Changing a nanobody against RNase P component 2

The target is RNase P component 2 from Nitrososphaerota: MARRPKRRYLAVYAEPKADPEDIARAIKSAYEELFGKLGLASAMLRPVRSYPDKGVAIIRCSLESLPKTILAIASVTKIGEKRAALRILSVSGTMRSLRDRLEKKNSLRRMGR

The starting nanobody binder, numbered sequentially rather than by an antibody scheme: DVQLVESGGGLVQPGGSLRLSCAASGRSISTLPTGWFRQAPGKEREFVVAIGADGRTPDAVSLEGRFTISRDNAKNTVYLQINSLRPEDTAVYYCASVGRSYSSSGYVTNSALYWGQGTLVTVSS

Here is the predicted structure of the unmutated complex.
Amino acid sequence: MARRPKRRYLAVYAEPKADPEDIARAIKSAYEELFGKLGLASAMLRPVRSYPDKGVAIIRCSLESLPKTILAIASVTKIGEKRAALRILSVSGTMRSLRDRLEKKNSLRRMGR
Amino acid sequence: DVQLVESGGGLVQPGGSLRLSCAASGRSISTLPTGWFRQAPGKEREFVVAIGADGRTPDAVSLEGRFTISRDNAKNTVYLQINSLRPEDTAVYYCASVGRSYSSSGYVTNSALYWGQGTLVTVSS
């Protein structure tokens, strides 16, 4: 039980706004460009949820690959043919914790409208 | 093939500022993403801030903008400016950059972050 690979979840959005599926593909491509096909395979990098209305992708990776995933995100300069930058809204060890943080942020923004 | 050495850590008072350095040798970091991470005693390593090849800097929102990364390509060095220091910022700070491993046949067999040894920042009165 203690030997299971730990996972991390990243909430990522793009500026300008992009479809979450395109965000996930850009991250995966950047990861492969930096770390190769074998590196990408070992990352267990998987899109696990999307919020298209907010332009947010939820990406899972292993804890060990989290630093590489972050550097891949930092390296993205385009989504498709359009210039874009990625931003990391949150990083959490569980989907519940990540969702709670995202819902708290939404609630605050709604109240401040 | 990349060696990273952090420096600039030390003891500082709450509210103070500190600039950490990550000097690279063996390879230029001007076109590679570099990041700062930290690990407090008994805690897992956490992301602080990164700089991409084009100078973009995704960061952890929870750090409230107190951490600024920059790069000096002429010195092959990445910096972390830490402002408004708080006791919870006490940690060993590590920089990381990208490297690749190749098999005897020339295929990329492994890709790795290269880590420095870390520099300790202690925030206490």

All structures and binding effects here are computed estimates, untested by experiment.

1. The binder's Val98, in CDR3, rests against target Phe35. Does p.Val98Asp affect binding? Result: It seems to; predicted binding weakens sharply, and the starting design remains the incumbent. No reliable pose emerges. A carboxylate beside an aromatic ring probably gives up water without finding a polar partner.

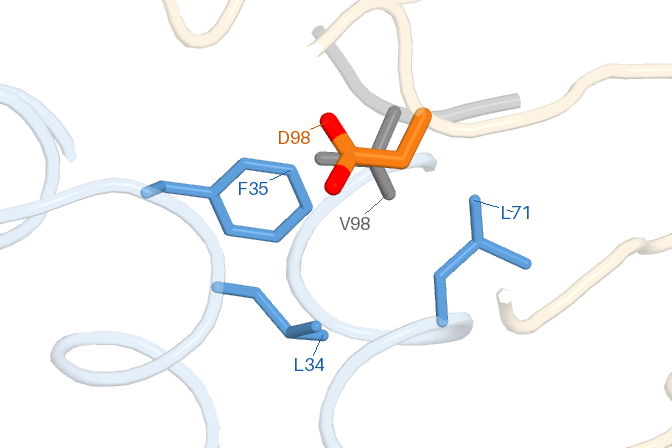
The change p.Val98Asp is shown near target Leu34, Phe35 and Leu71, with the old side chain gray, the new one orange and target residues blue. In every panel, a dashed line is a polar contact in that particular model; a bond that most other predictions lack is treated as absent in the text.

2. Consider p.Pro33Leu with p.Leu113Glu. Pro33 in CDR1 touches target Leu34 and Leu71, while Leu113 in CDR3 lies against target Pro67, Lys68 and Leu71. Does the pair raise, lower or preserve binding? Result: It lowers predicted binding greatly and is discarded. The model finds no convincing placement. Either a bulkier residue at 33 or a charge against a largely nonpolar helix face could be responsible.

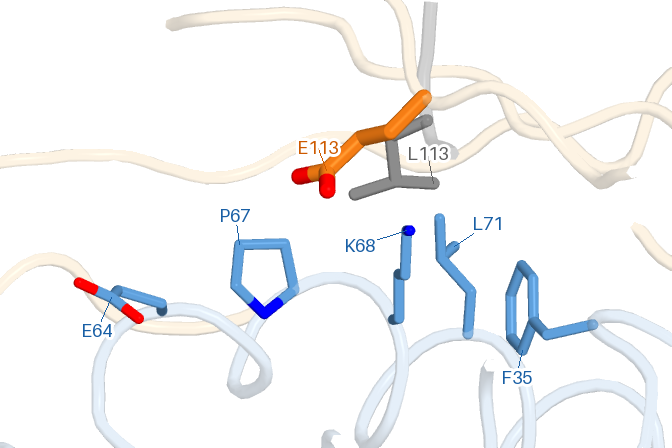
This view shows p.Leu113Glu with target Phe35, Glu64, Pro67, Lys68 and Leu71.

3. Arg100 in CDR3 touches target Leu34 and hydrogen-bonds to the backbone of target Glu33 and Leu34. Should p.Arg100Pro go into affinity maturation? Result: Yes; it boosts predicted binding, and this design becomes the incumbent. Pro100 makes no lasting contact, but the pose shifts. Binder Pro33 trades target Leu34 for Ala74 and Ser75, binder Glu44 reaches target Leu63, and binder Ser111 stops packing against target Phe35. The gain may come from this reseating or from a stiffer loop.

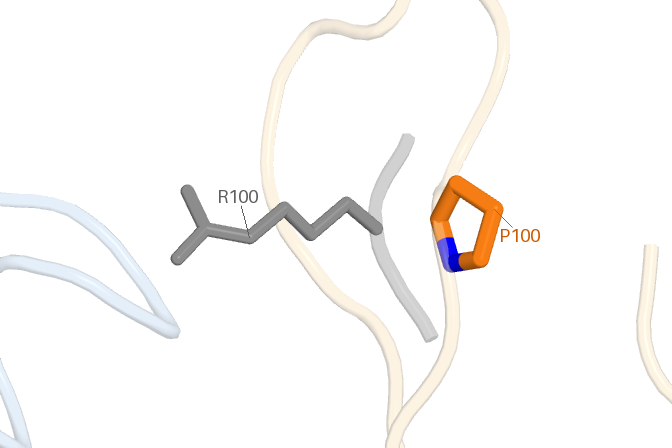
For p.Arg100Pro, the old binder is laid onto the new pose, with no target residue close enough to draw.

4. In CDR2, Ala53 grazes target Ala74, and Pro58 now rests on target Ile88. Do p.Ala53Pro and p.Pro58Leu together compromise recognition? Result: No, predicted recognition improves, and both enter the new incumbent. Pro53 meets target Ser75, while Leu58 spans Ile73 and Ala74 on the target's helix and Arg87 and Ile88 on its strand. Binder Pro33 loses target Ala74, binder Phe37 loses target Ile70, and binder Glu44 loses its salt bridge to target Lys6. CDR2 may fit better overall, but neither change can claim the credit alone.

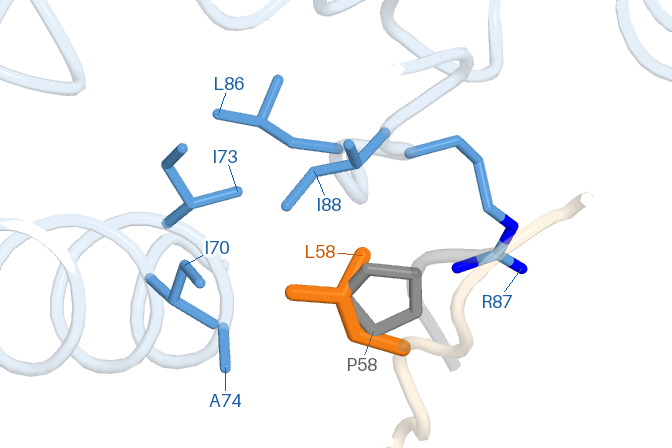
Here p.Pro58Leu appears with target Ile70, Ile73, Ala74, Leu86, Arg87 and Ile88.

5. Thr57 in CDR2 hydrogen-bonds through its backbone to target Arg87. Would one anticipate p.Thr57Val to bind less well than the incumbent? Result: No, comparable binding is expected, and the incumbent stays. Val57 only brushes Arg87. Binder Glu44 regains its bridge to target Lys6 while binder Asn110 leaves target Phe35, so small gains and losses may cancel.

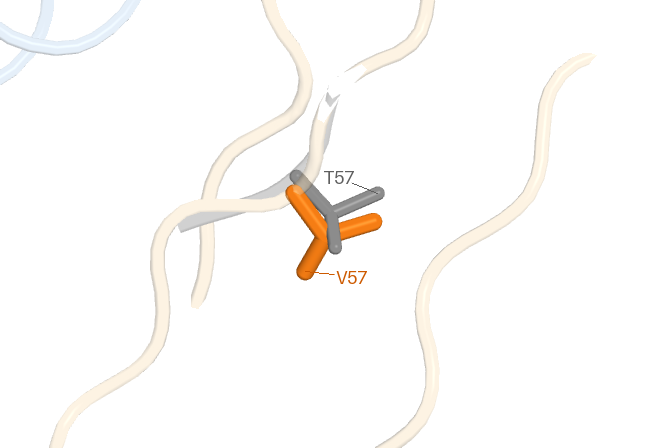
The change p.Thr57Val is shown with no target residue near enough to draw.

6. Leu58 touches target Ile73, Ala74, Arg87 and Ile88. Could you tell me whether p.Leu58Ile loses or gains affinity? Result: Neither is predicted, so leucine stays. Ile58 gives up Arg87 but keeps the nonpolar partners, suggesting that the side chain's exact branching matters little.

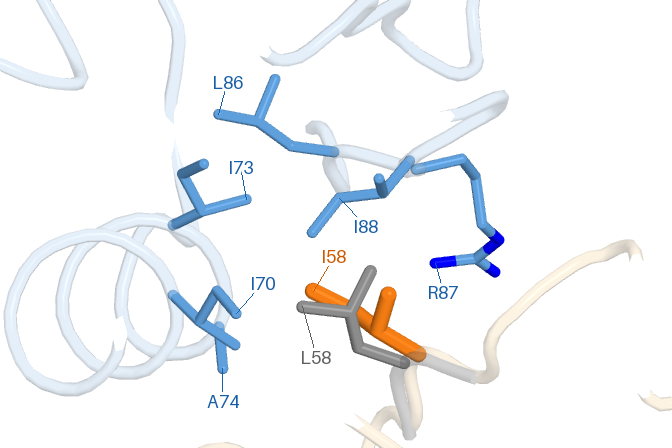
This view shows p.Leu58Ile with target Ile70, Ile73, Ala74, Leu86, Arg87 and Ile88.

7. Asp54 in CDR2 leans on Thr77 in a target loop. Tell me, does p.Asp54Glu affect binding? Result: It doesn't appear to in the model, and it is not kept. The longer acid retains Thr77 and forms a salt bridge with target Arg83, while binder Pro33 loses target Ser75. The bridge may barely repay the cost of shedding water and fixing flexible side chains.

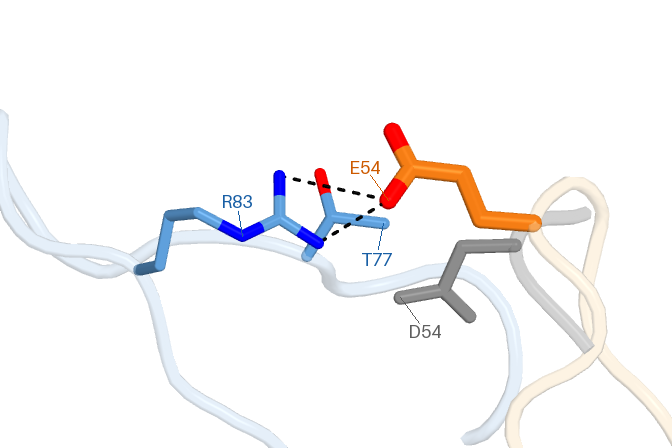
Here p.Asp54Glu appears with target Thr77 and Arg83.

8. Consider p.Pro33Tyr with p.Thr57Asn. Pro33 sits against target Leu34, Leu71 and Ser75, and Thr57 makes its backbone bond to target Arg87. Is binding raised, lowered or preserved? Result: Predicted binding falls steeply, and both are dropped. No trustworthy pose is found. Since position 57 tolerates valine, suspicion falls on tyrosine crowding the target helices, though this pair cannot prove it.

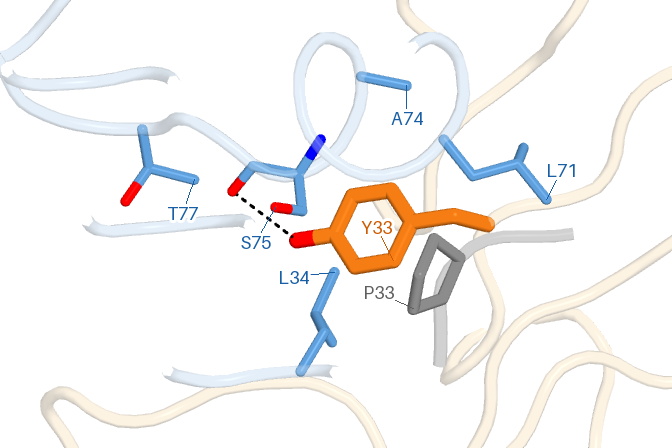
The change p.Pro33Tyr is shown with target Leu34, Leu71, Ala74, Ser75 and Thr77.

9. Pro33 touches target Leu34, Leu71 and Ser75, while Gly52 in CDR2 skims target Ala74. Should p.Pro33Ala with p.Gly52Ser go forward? Result: No; the pair undermines predicted binding. Ala33 hardly reaches Leu71 and Ser75, and Ser52 still only skims Ala74. Binder Val98 picks up target Leu34 and Leu71, but binder Pro53, Asp54 and Asn110 lose target Ser75, Thr77 and Phe35, respectively. Removing proline's ring plausibly loosens the fit, although serine may contribute.

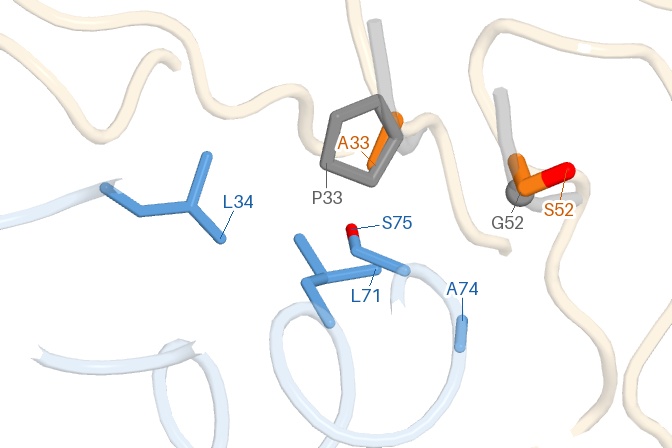
This view shows p.Pro33Ala and p.Gly52Ser with target Leu34, Leu71, Ala74 and Ser75.

10. Take Pro33, against target Leu34, Leu71 and Ser75, and Leu58, spanning the target's helix and strand. Does p.Pro33Tyr with p.Leu58Ile compromise recognition? Result: Yes, predicted recognition is severely compromised, and the incumbent stands. The model cannot settle on a pose. Because p.Leu58Ile alone is neutral, tyrosine is the likely cause, probably being too large for proline's place.

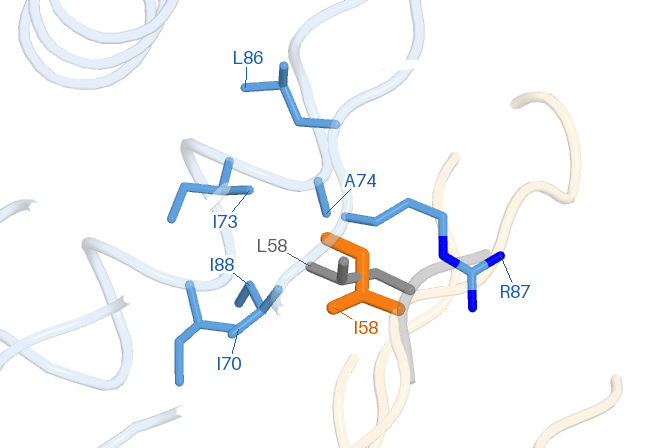
Here p.Leu58Ile appears with target Ile70, Ile73, Ala74, Leu86, Arg87 and Ile88.

11. Leu58 lies against target Ile73, Ala74, Arg87 and Ile88. Would one anticipate weaker binding from p.Leu58Asp? Result: No, predicted binding is comparable, and leucine is retained. Asp58 leaves the helix, rests against Arg87 and hydrogen-bonds to the Ile88 backbone. Polar contacts near a positive charge apparently substitute for nonpolar packing, so leucine's hydrophobicity is not essential here.

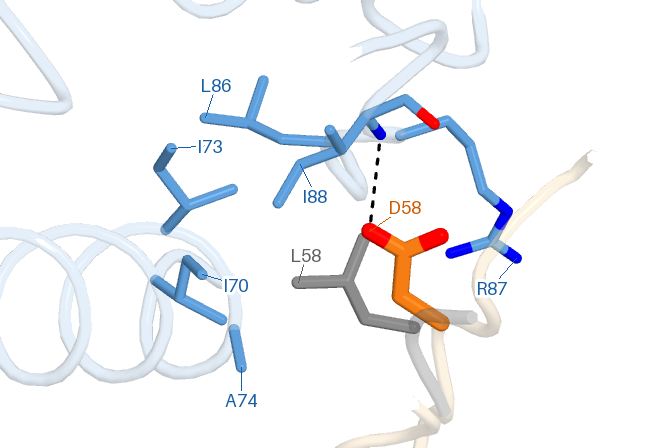
The change p.Leu58Asp is shown with target Ile70, Ile73, Ala74, Leu86, Arg87 and Ile88.

12. Arg56 in CDR2 sits near target Arg83, positive beside positive. Does p.Arg56Gly lose or gain affinity? Result: The prediction shows neither, so arginine stays. Gly56 has no persistent contact, and binder Pro33 slips off target Ser75. The repulsion was probably mild, perhaps screened by water.

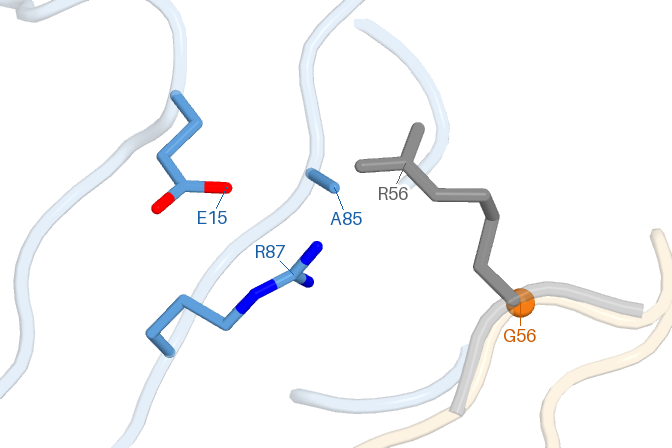
This view shows p.Arg56Gly with target Glu15, Ala85 and Arg87.

13. Ala112 in CDR3 just brushes target Phe35. Tell me whether p.Ala112Thr affects binding. Result: No effect is predicted, and it is set aside. Thr112 grazes target Phe35 and Lys68, and binder Val98 gains target Leu34. Such glancing contacts probably bury too little surface to matter.

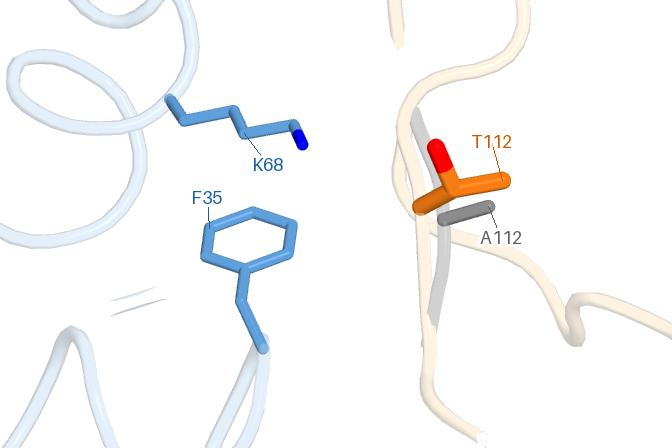
Here p.Ala112Thr appears with target Phe35 and Lys68.

14. Consider p.Arg56Tyr, replacing the positive charge near target Arg83. Does it raise, lower or preserve binding? Result: It preserves predicted binding, leaving the incumbent in place. Tyr56 lies against target Ala85 and Arg87 and hydrogen-bonds to the latter, while binder Pro33 loses target Ser75. With arginine, glycine and tyrosine faring alike, position 56 seems peripheral.

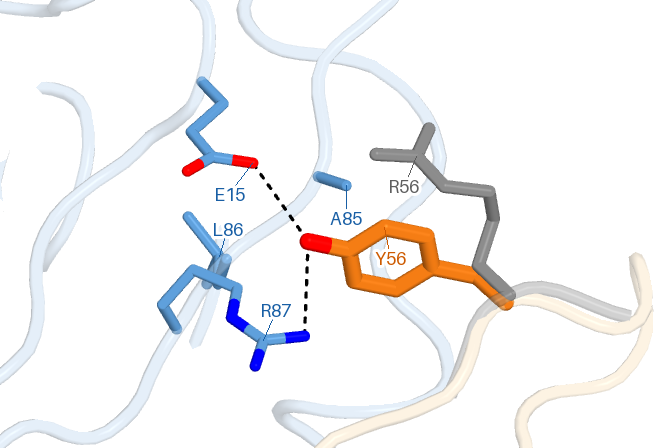
The change p.Arg56Tyr is shown with target Glu15, Ala85, Leu86 and Arg87.

15. Ala112 has only a faint contact with target Phe35. Should p.Ala112Val go into affinity maturation? Result: It is optional; predicted binding is unaffected, and alanine stays. Val112 gets no firmer hold, and binder Pro33 and Asn110 lose target Ser75 and Phe35, respectively. Like threonine, valine probably sits too far out to add useful packing.

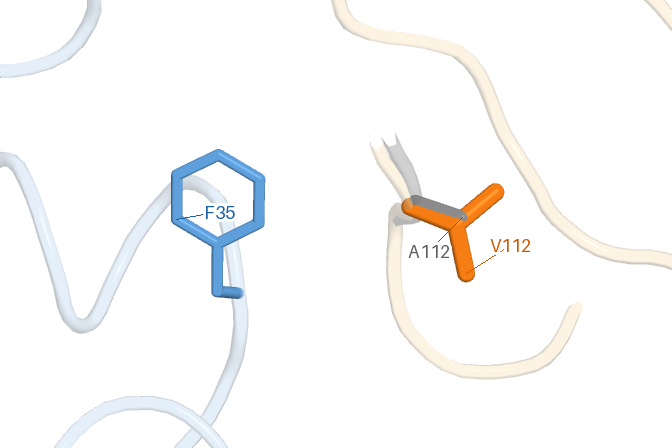
This view shows p.Ala112Val with target Phe35.

16. The binder's Thr34, in CDR1, lightly touches target Leu71. Does p.Thr34Ala compromise recognition? Result: No, predicted recognition is unaffected, and the incumbent remains. Ala34 keeps the light touch, although binder Pro33 loses target Ser75. Threonine's hydroxyl and methyl groups apparently contribute little.

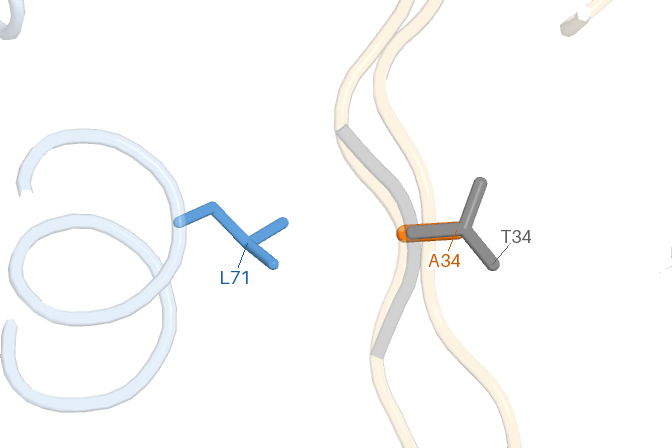
Here p.Thr34Ala appears with target Leu71.

17. Gly52 skims target Ala74, and Asp54 leans on target Thr77. Would one anticipate weaker binding from p.Gly52Asn with p.Asp54Thr? Result: No, similar binding is expected, and neither is adopted. Asn52 hydrogen-bonds to the Ala74 backbone, but Thr54 scarcely reaches Thr77 and binder Pro53 leaves target Ser75. The new bond may offset the lost packing.

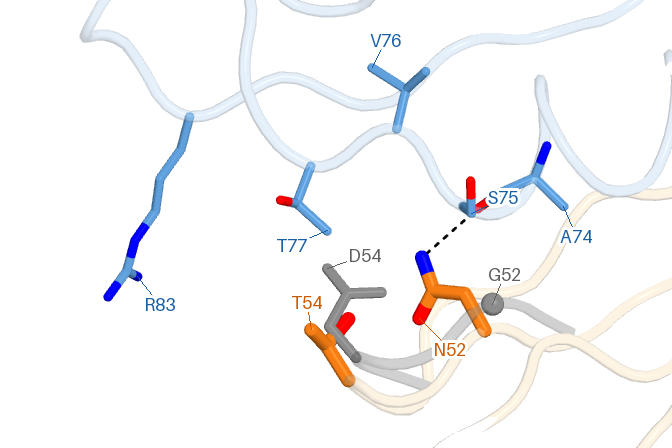
The changes p.Gly52Asn and p.Asp54Thr are shown with target Ala74, Ser75, Val76, Thr77 and Arg83.

18. Gly52 passes close to target Ala74, and Pro53 rests on target Ser75. Can you tell me whether p.Gly52Tyr with p.Pro53Phe loses or gains affinity? Result: It loses a great deal of predicted affinity and is rejected. Tyr52 packs against Ala74 and hydrogen-bonds to the target's Leu86 backbone, and binder Val98 gains target Leu71. Yet Phe53 hardly touches Ser75, binder Pro33 loses it, and binder Asp54 leaves target Thr77. The aromatic rings may distort CDR2, though their effects cannot be separated.

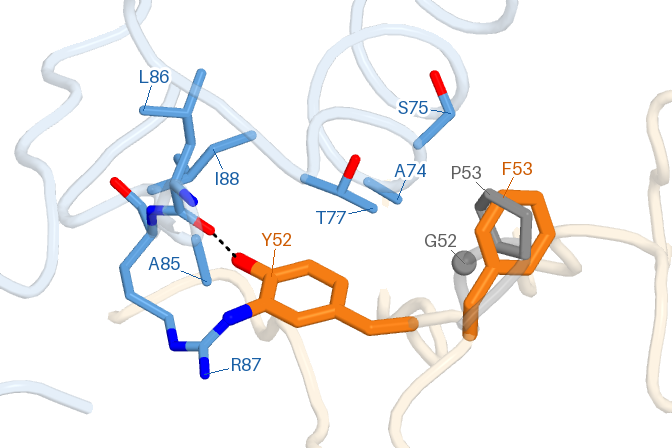
This view shows p.Gly52Tyr and p.Pro53Phe with target Ala74, Ser75, Thr77, Ala85, Leu86, Arg87 and Ile88.

19. Thr57 bonds through its backbone to target Arg87. Does p.Thr57Glu affect binding? Result: Not according to the model, so threonine stays. Glu57 only grazes Arg87 and forms no salt bridge. As with valine, losing the backbone bond seems to cost little.

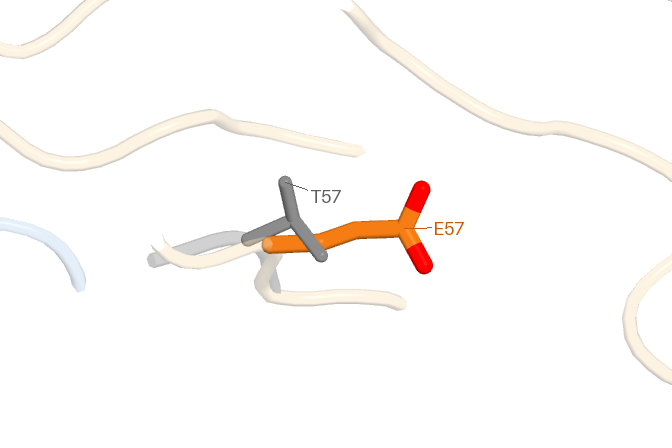
The change p.Thr57Glu is shown with no target residue near enough to draw.

The best overall is design 4, which carries p.Ala53Pro, p.Pro58Leu and p.Arg100Pro and is predicted to bind far better than the start, with a confidently modelled interface: DVQLVESGGGLVQPGGSLRLSCAASGRSISTLPTGWFRQAPGKEREFVVAIGPDGRTLDAVSLEGRFTISRDNAKNTVYLQINSLRPEDTAVYYCASVGPSYSSSGYVTNSALYWGQGTLVTVSS

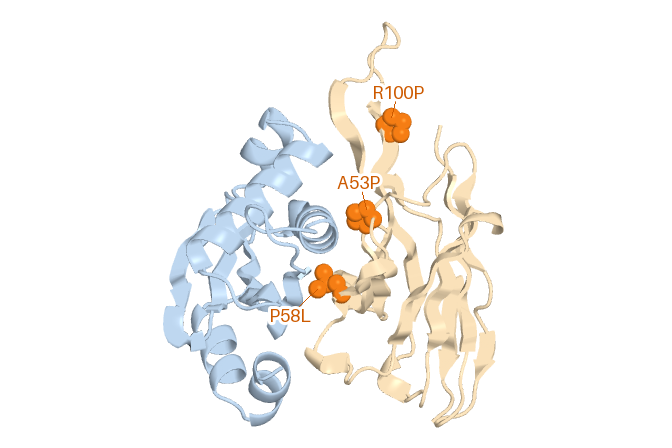
The whole final complex shows the target in pale blue, the binder in pale orange and the side chains that differ from the start as orange spheres.

What does this target want from a binder? The predictions favor compact, nonpolar side chains against its helices: binder Pro33 on target Leu34 and Leu71, Val98 on target Phe35, and Leu113 on target Pro67 and Lys68. Every design replacing one of these fares worse, though only position 98 is changed alone. The binder's framework supplies further modelled contacts, never varied here: Phe37 and Trp115 on target Pro67, Phe47 on target Ile70, and salt bridges from Glu44 to target Arg8 and, in neighboring CDR2, from Asp59 to target Arg110.

The predictions also favor proline at binder position 100, apparently for shape rather than contact, and Pro53 together with Leu58, although isoleucine or aspartate serves as well at 58. Binder positions 34, 54, 56, 57 and 112 tolerate the alternatives tried alone, and extra hydrogen bonds or salt bridges there bring no net predicted gain. The changes to avoid are an acid at 98, a larger residue at 33, aromatic rings at 52 and 53 together and, less certainly, alanine at 33 or an acid at 113.